# Minibinder design against a Bacillota nucleotidyltransferase domain-containing protein

The target was a nucleotidyltransferase domain-containing protein from Bacillota.

Target sequence: MKLTRLEQEVLNQFVSHLGQVCPKQIRSVILYGSKARGDSTPDSDLDILLLVKDRRQIDRDKIYDFILDAELEHSIDISLSIYDAKEFDRMTRWQIPFAANVARDGEVLWRV

Starting binder sequence: MNIRAKGLVDGNVVRYAAIVDGKYVRMRVPVSPELAERIRNASKSEAKRLHDRILEENLPRLLRLAQ

Structure prediction before any mutation:
Amino acid sequence: MKLTRLEQEVLNQFVSHLGQVCPKQIRSVILYGSKARGDSTPDSDLDILLLVKDRRQIDRDKIYDFILDAELEHSIDISLSIYDAKEFDRMTRWQIPFAANVARDGEVLWRV
Amino acid sequence: MNIRAKGLVDGNVVRYAAIVDGKYVRMRVPVSPELAERIRNASKSEAKRLHDRILEENLPRLLRLAQ
Repeated sequence: MKLTRLEQEVLNQFVSHLGQVCPKQIRSVILYGSKARGDSTPDSDLDILLLVKDRRQIDRDKIYDFILDAELEHSIDISLSIYDAKEFDRMTRWQIPFAANVARDGEVLWRV
Repeated sequence: MNIRAKGLVDGNVVRYAAIVDGKYVRMRVPVSPELAERIRNASKSEAKRLHDRILEENLPRLLRLAQ
């Protein structure tokens, strides 16, 4: 994993923001894809997996507001995937390709 | 007039954040399920073109929110 200083700062702020706007909902925040593997280009997104207790209870407005601000202010593109942690655990056990790729290459940014 | 804007599809809504002559504005634009799916499945460049078109169609509202 190799991130620019600005990318690291934005992700740190995102993790803090998630804890503030979705208390007790966030189970883990995972970077995956080319940024996590270290084979990204300058145009690559920050691919973020957000695992939550119940995705129907999260404040999508406040989460996506942060993402839009990061894109507008810093030209940092965040691609967000949101799953219930229980569902993702099953996907991992069943070796669904997306979950297998995250298990192989993902970097945990934060975990409860 | 100086406008910078970014759009992002979520469900059947495109969320916009924009800076209009230095003023920060947010706007949500409902879109058809068909258009939302087109945006989700589009390449980055095609999605940008769709977001820009939707923003242009809603420019009067954006400018009014910035007042």

All structures and effects described here came from computation, and none was measured by experiment.

## The first and second strands

In the R15K mutant, predicted recognition of the target was far poorer than in the starting design, which served as the parent sequence. Arg15, on the binder's second strand, had rested against target Asp61 and Tyr64 and formed a salt bridge with the aspartate. With lysine, no reliable bound arrangement emerged. Positive charge alone was evidently insufficient, suggesting a need for arginine's reach and flat guanidinium group.

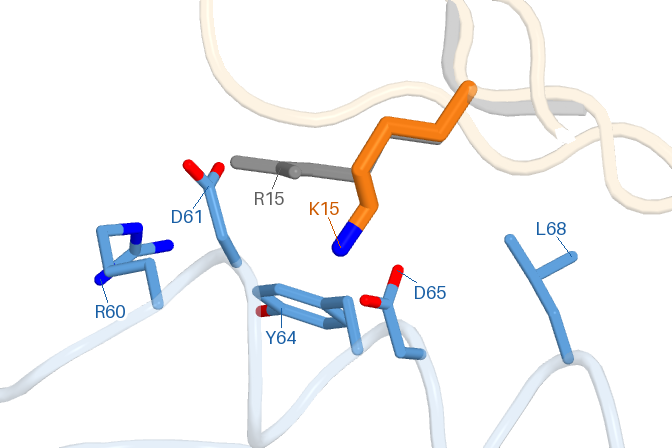
R15K, laid onto the parent's pose, near target Arg60, Asp61 and Tyr64, with the old side chain gray, the new one orange and target residues blue. In every panel, a dashed line is a polar contact in that particular model; the discussion ignores those that don't recur across predictions.

Carrying Y16F, the binder formed a predicted interaction that roughly matched that of the parent sequence. Either ring at this second-strand position only grazed target Leu68, so the hydroxyl appeared to matter little. The change was not kept.

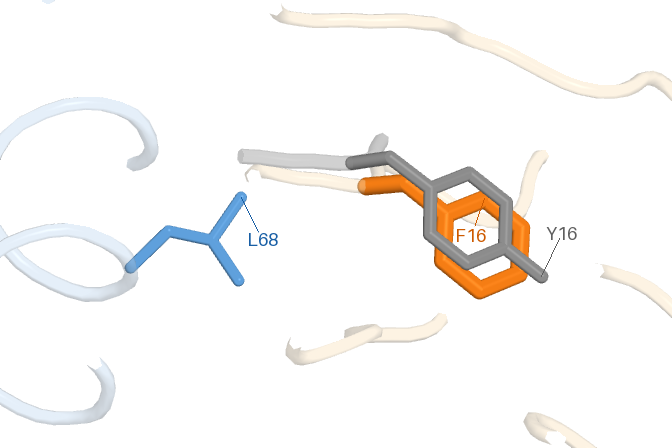
Y16F beside target Leu68.

The mutant combining A5S, K6A and L8Q on the first strand was predicted to bind far tighter than the parent sequence. Binder position 5 stayed marginal, and Ala6 lay against target Glu71 and Leu72 as lysine had. Gln8 preserved leucine's contact with target Tyr64 and Leu68, reached Ile67 and hydrogen-bonded to the backbone of Ile78. Binder Arg15 also gained contact with target Arg60. Glutamine's pairing of a nonpolar stem with a polar tip offered a plausible explanation, although no change was isolated. All three were carried forward.

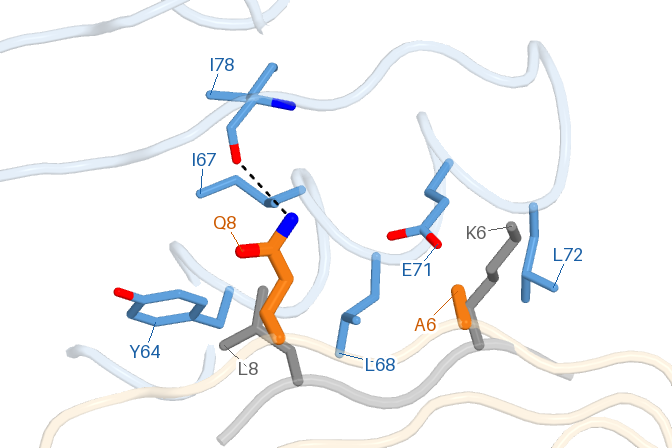
L8Q and K6A with target Tyr64, Ile67, Leu68, Glu71, Leu72 and Ile78.

With G7A and I19L, the binder was expected to hold the target more tightly than the parent sequence did. Binder Ala7, like glycine, only brushed target Leu68 and Glu71, though it may have steadied the first strand. On the second, Leu19 settled against target Leu72, where the parent's isoleucine had no consistent contact. Binder Ala6 also gained contact with target Leu68. Better hydrophobic fit may have accounted for the gain, and both changes were kept.

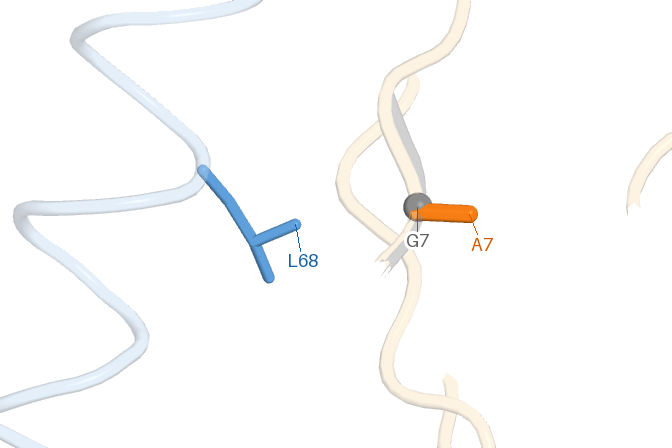
G7A beside target Leu68.

For the mutant with Q8V and R15A, predicted binding strength fell steeply from that of the parent sequence. Binder Val8 retained the nonpolar contacts but could not hydrogen-bond to the target's Ile78 backbone. Ala15 gave up arginine's contacts with target Arg60, Asp61 and Tyr64, and binder Asp10 now sat near the like-charged Asp61. Either change could have been costly, and neither was kept.

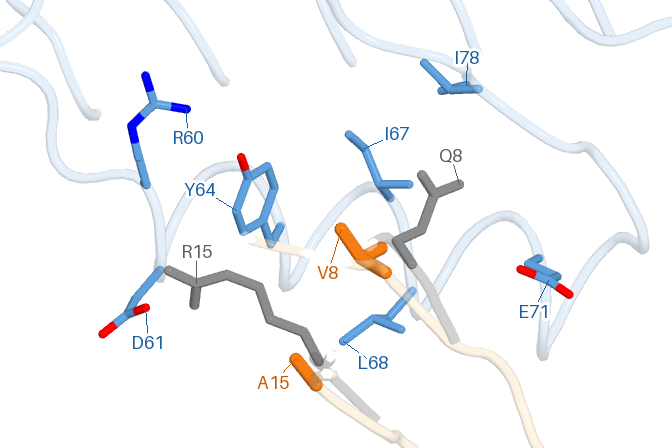
Q8V and R15A with target Arg60, Asp61, Tyr64, Leu68 and Ile78.

## The acidic patches and the site at Ile78

In the Y24K mutant, predicted recognition was improved over the parent sequence. Tyr24, on the binder's third strand, had hydrogen-bonded to target Asp69 and leaned on Leu72. Lysine instead lay along Asp69 and formed salt bridges with it and Glu73. Binder Arg26 gained a hydrogen bond to the target's Asp65 backbone, while binder Gln8 lost touch with target Ile67. A cation apparently suited this acidic stretch of helix better than an aromatic ring, and Y24K joined the parent sequence.

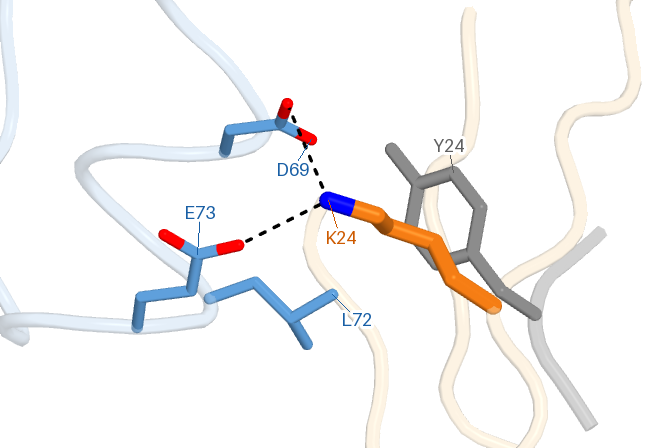
Y24K with target Asp69, Leu72 and Glu73.

Carrying R4Q, A7M and K44T, the binder formed a weaker predicted interaction than the parent sequence. On the first strand, Gln4 preserved arginine's contact with target Leu72 and the hydrogen bond to its backbone, and Met7 remained peripheral. The clearest loss was on the binder's second helix. There Lys44 had hydrogen-bonded to the target's Asp43 backbone and paired with Asp45 and Asp77, whereas the short, neutral threonine made no lasting contact. The changes were dropped.

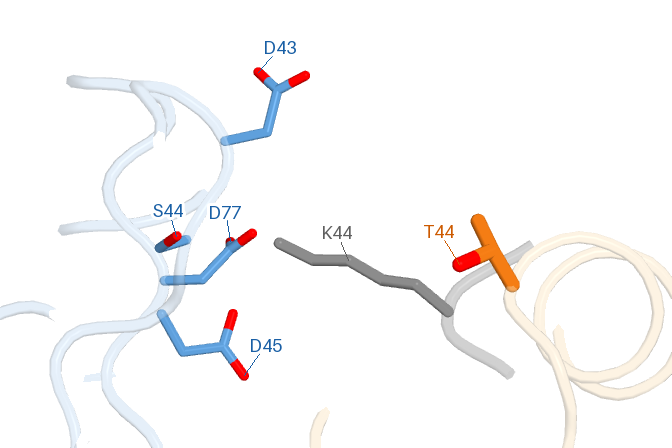
K44T with target Asp43, Ser44, Asp45 and Asp77.

Against the parent sequence, the mutant with Q8Y and R28Y was predicted to bind much more weakly. Binder Tyr8 still met target Tyr64 and Leu68 but lacked the hydrogen bond to Ile78. On the third strand, Arg28 had formed a salt bridge with target Asp61, while Tyr28 merely skimmed Asp65. Binder Arg26 lost its backbone hydrogen bond too. The rings seemed poor substitutes for these polar links and were not retained.

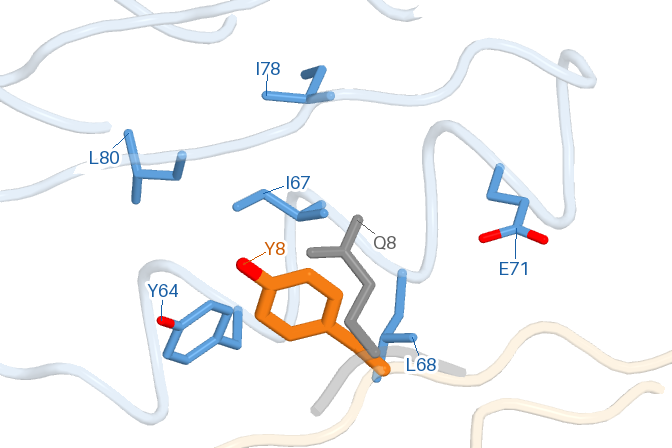
Q8Y with target Tyr64, Ile67, Leu68 and Ile78.

With Q8S and K44E, the binder was expected to hold the target far more loosely than the parent sequence did. Binder Ser8 kept contact only with target Tyr64, probably being too short to reach Leu68 or Ile78. Glu44 made no stable contact, as might be expected of an acid replacing a lysine among the target's aspartates. Both were discarded.

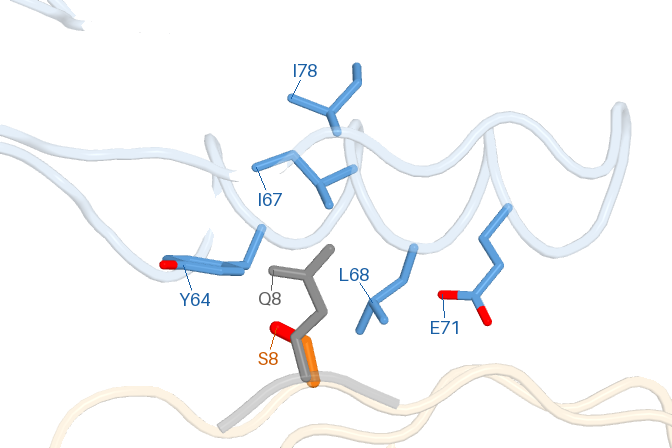
Q8S with target Tyr64, Leu68 and Ile78.

For the R15Q mutant, predicted binding strength declined relative to the parent sequence. Binder Gln15 still touched target Tyr64, but a hydrogen bond replaced the salt bridge to Asp61, and contact with Arg60 disappeared. Glutamine seemed to reproduce only part of what the guanidinium group offered, so arginine stayed.

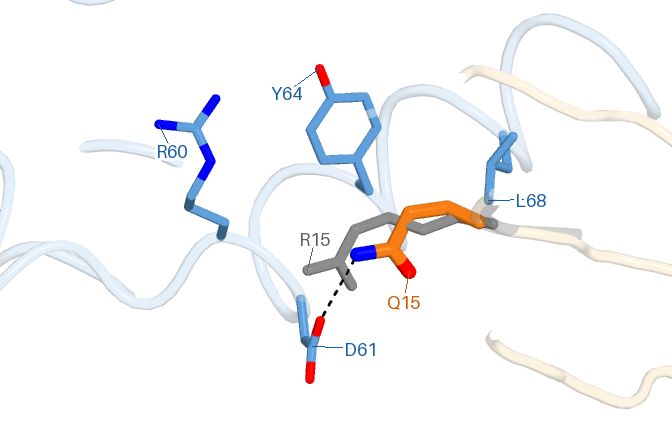
R15Q with target Arg60, Asp61, Tyr64 and Leu68.

In the mutant with A7I and K44M, predicted recognition was much poorer than in the parent sequence. Binder Ile7 remained at the fringe of target Leu68 and Glu71. Met44 approached lysine in length but lacked its charge, and the links to target Asp43, Asp45 and Asp77 vanished. This again pointed to the lysine, although a cost from extra bulk at binder position 7 could not be excluded. Neither change was adopted.

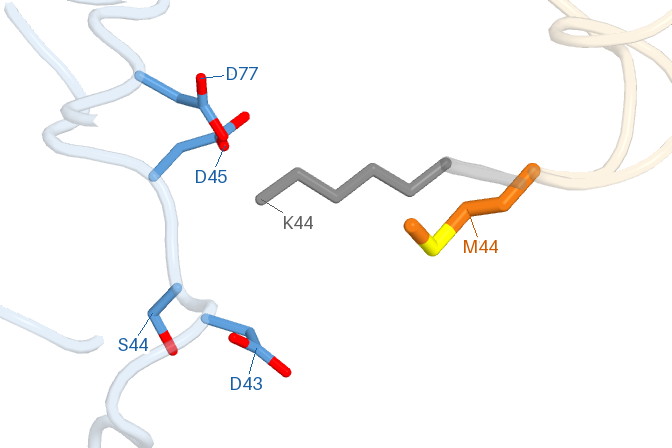
K44M with target Asp43, Ser44, Asp45 and Asp77.

## Around target Leu68 and Leu72

Carrying A6K, the binder formed a predicted interaction about equal to that of the parent sequence. The restored lysine lost alanine's contact with target Leu68 but gained a hydrogen bond to the Ile76 backbone and a salt bridge with Asp77. Binder Gln8 picked up contacts with target Ile67 and Glu71, while binder Lys24 lost its bridge to target Glu73. Gains and losses may have cancelled, which also suggested that K6A had not driven the earlier improvement. Alanine stayed.

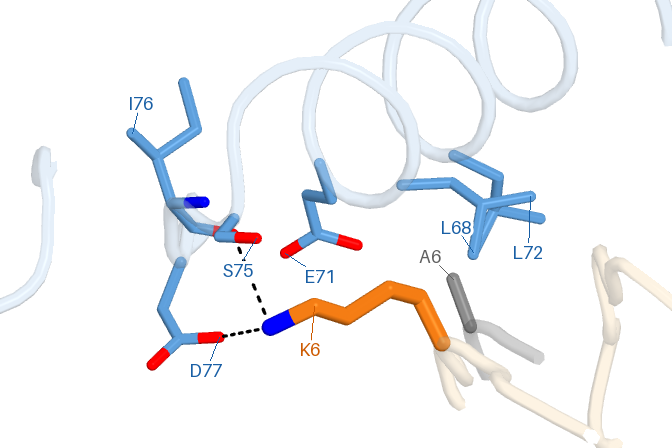
A6K with target Leu68, Glu71, Leu72, Ile76 and Asp77.

The mutant combining R4N, D10A and K24R was predicted to bind more weakly than the parent sequence. Binder Asn4 scarcely reached target Leu72 and lost the hydrogen bond to its backbone. Ala10, also on the first strand, still touched target Tyr64 but forfeited aspartate's salt bridge with Arg60. Binder Arg24 kept the bridges to target Asp69 and Glu73, making the first-strand losses the likelier cause. None was carried forward.

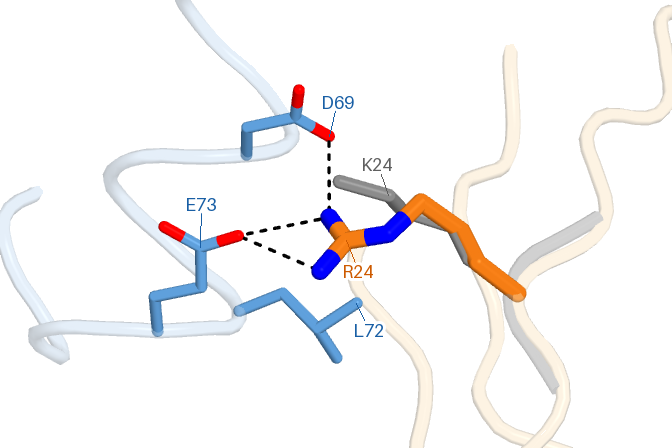
K24R with target Asp69, Leu72 and Glu73.

With S5A and A17I, the binder was expected to hold the target more loosely than the parent sequence did. Binder position 5 remained barely involved. Ile17, on the second strand, added target Asp65 to alanine's contact with Leu68, but binder Arg26 lost its hydrogen bond to the Asp65 backbone and its salt bridge with Asp69. The branched side chain may have crowded the arginine. Both changes were set aside.

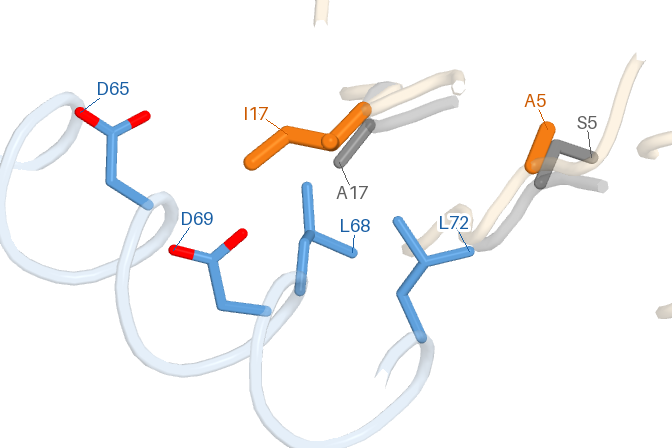
A17I and S5A with target Asp65, Leu68, Asp69 and Leu72.

## The third strand and the acidic helix face

For the mutant with R26F, R28N and K44E, predicted binding strength decreased from that of the parent sequence. Binder Phe26 lay against target Asp65 without arginine's backbone hydrogen bond or its salt bridges to Asp65 and Asp69. Asn28 offered target Asp61 a hydrogen bond in place of a salt bridge, and Glu44 again found no partner. The changes were not kept, though the contacts did not explain why losing so much positive charge was not more damaging.

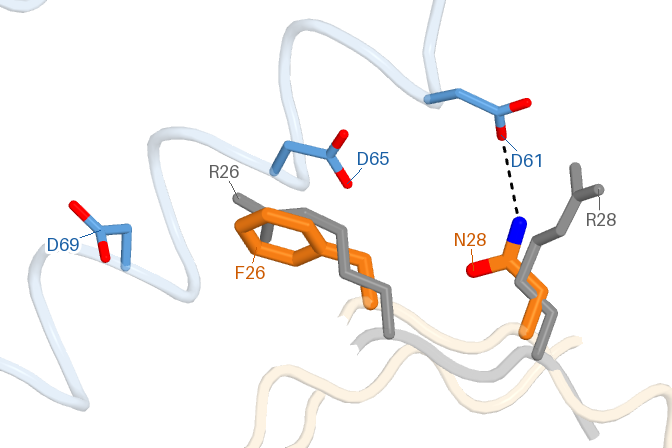
R26F and R28N with target Asp61, Asp65 and Asp69.

In the R26N mutant, predicted recognition was poorer than in the parent sequence. Binder Asn26 hardly reached target Asp65 and made none of arginine's polar links. As a lone change, it supported the need for a long, positive side chain between target Asp65 and Asp69. Arginine was retained.

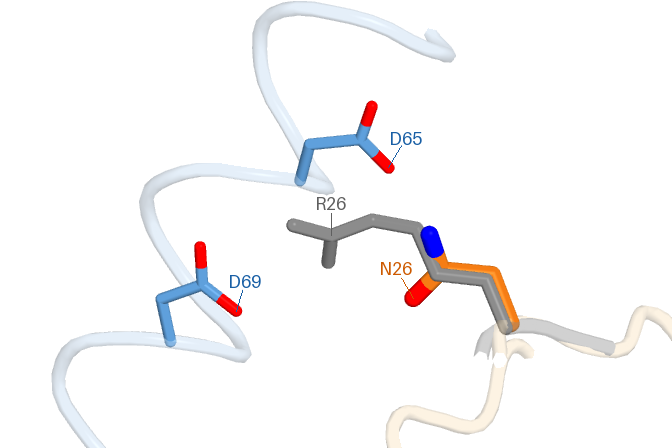
R26N with target Asp65 and Asp69.

Carrying R4M and R26M, the binder formed a far weaker predicted interaction than the parent sequence. Binder Met4 only grazed target Leu72 and lost the backbone hydrogen bond. Met26 rested on target Asp65 but could form no salt bridge. Length without a polar tip appeared inadequate, and the pair was dropped.

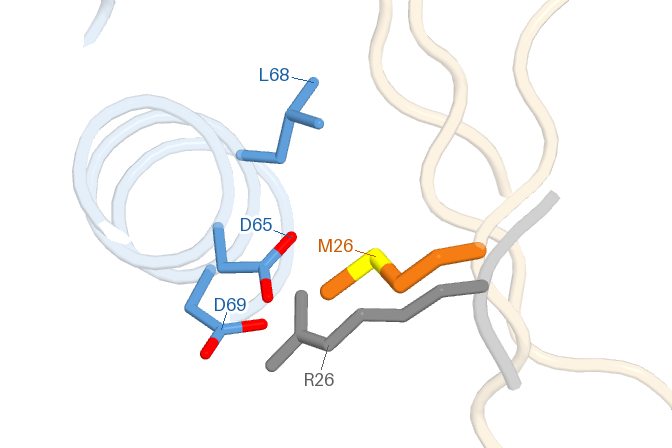
R26M with target Asp65, Leu68 and Asp69.

Against the parent sequence, the mutant with R15S, L19I and K24E was predicted to bind much more weakly. No dependable pose was obtained, so its contacts could not be assessed. The changes removed the binder arginine serving target Asp61, undid the leucine at target Leu72 and put an acid where lysine had paired with target Asp69 and Glu73. Any of these could have contributed, and none was kept.

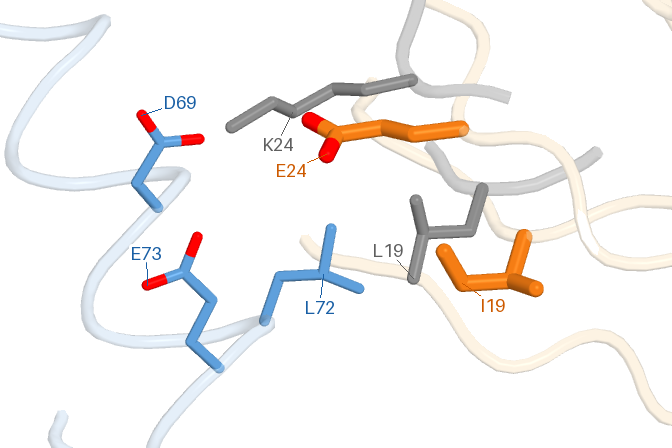
K24E and L19I with target Asp69, Leu72 and Glu73.

## The interface as a whole

The best design carried A5S, K6A, G7A, L8Q, I19L and Y24K. It had a confidently modelled interface and was predicted to bind far better than the starting design.

Final binder sequence: MNIRSAAQVDGNVVRYAALVDGKKVRMRVPVSPELAERIRNASKSEAKRLHDRILEENLPRLLRLAQ

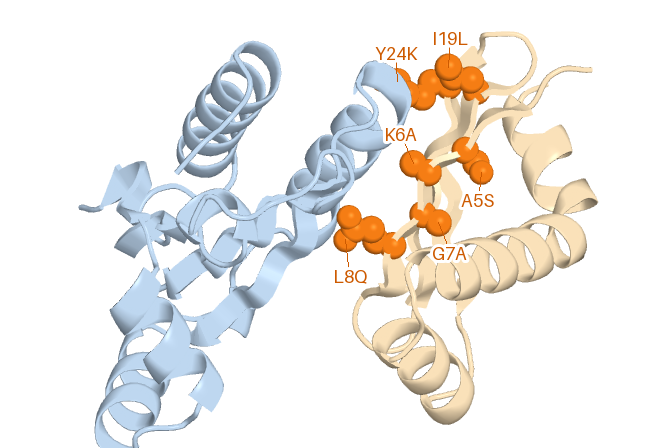
The final complex, with the target pale blue, the binder pale orange and side chains that differ from the start shown as orange spheres.

The predictions favored positive side chains along the target's acidic helix: binder Arg15 at Asp61, Arg26 at Asp65 and Asp69, and Lys24 at Asp69 and Glu73. Single changes supported each of these, and even lysine did not substitute for Arg15. Evidence from combined changes also favored binder Arg28 at target Asp61, Lys44 at target Asp45 and Asp77, and Asp10 opposite target Arg60.

Over target Tyr64, Leu68 and Leu72, the predictions favored a close fit, with a small residue at binder position 17 and leucine at 19, while position 6 accepted alanine or lysine. They also favored side chains able to hydrogen-bond to the target's backbone, namely binder Gln8 at Ile78 and Arg4 at Leu72, though neither was tested alone. They weighed against neutral or acidic replacements for the binder's interface cations, bulk that might crowd its Arg26, and nonpolar contact gained at the expense of a polar link.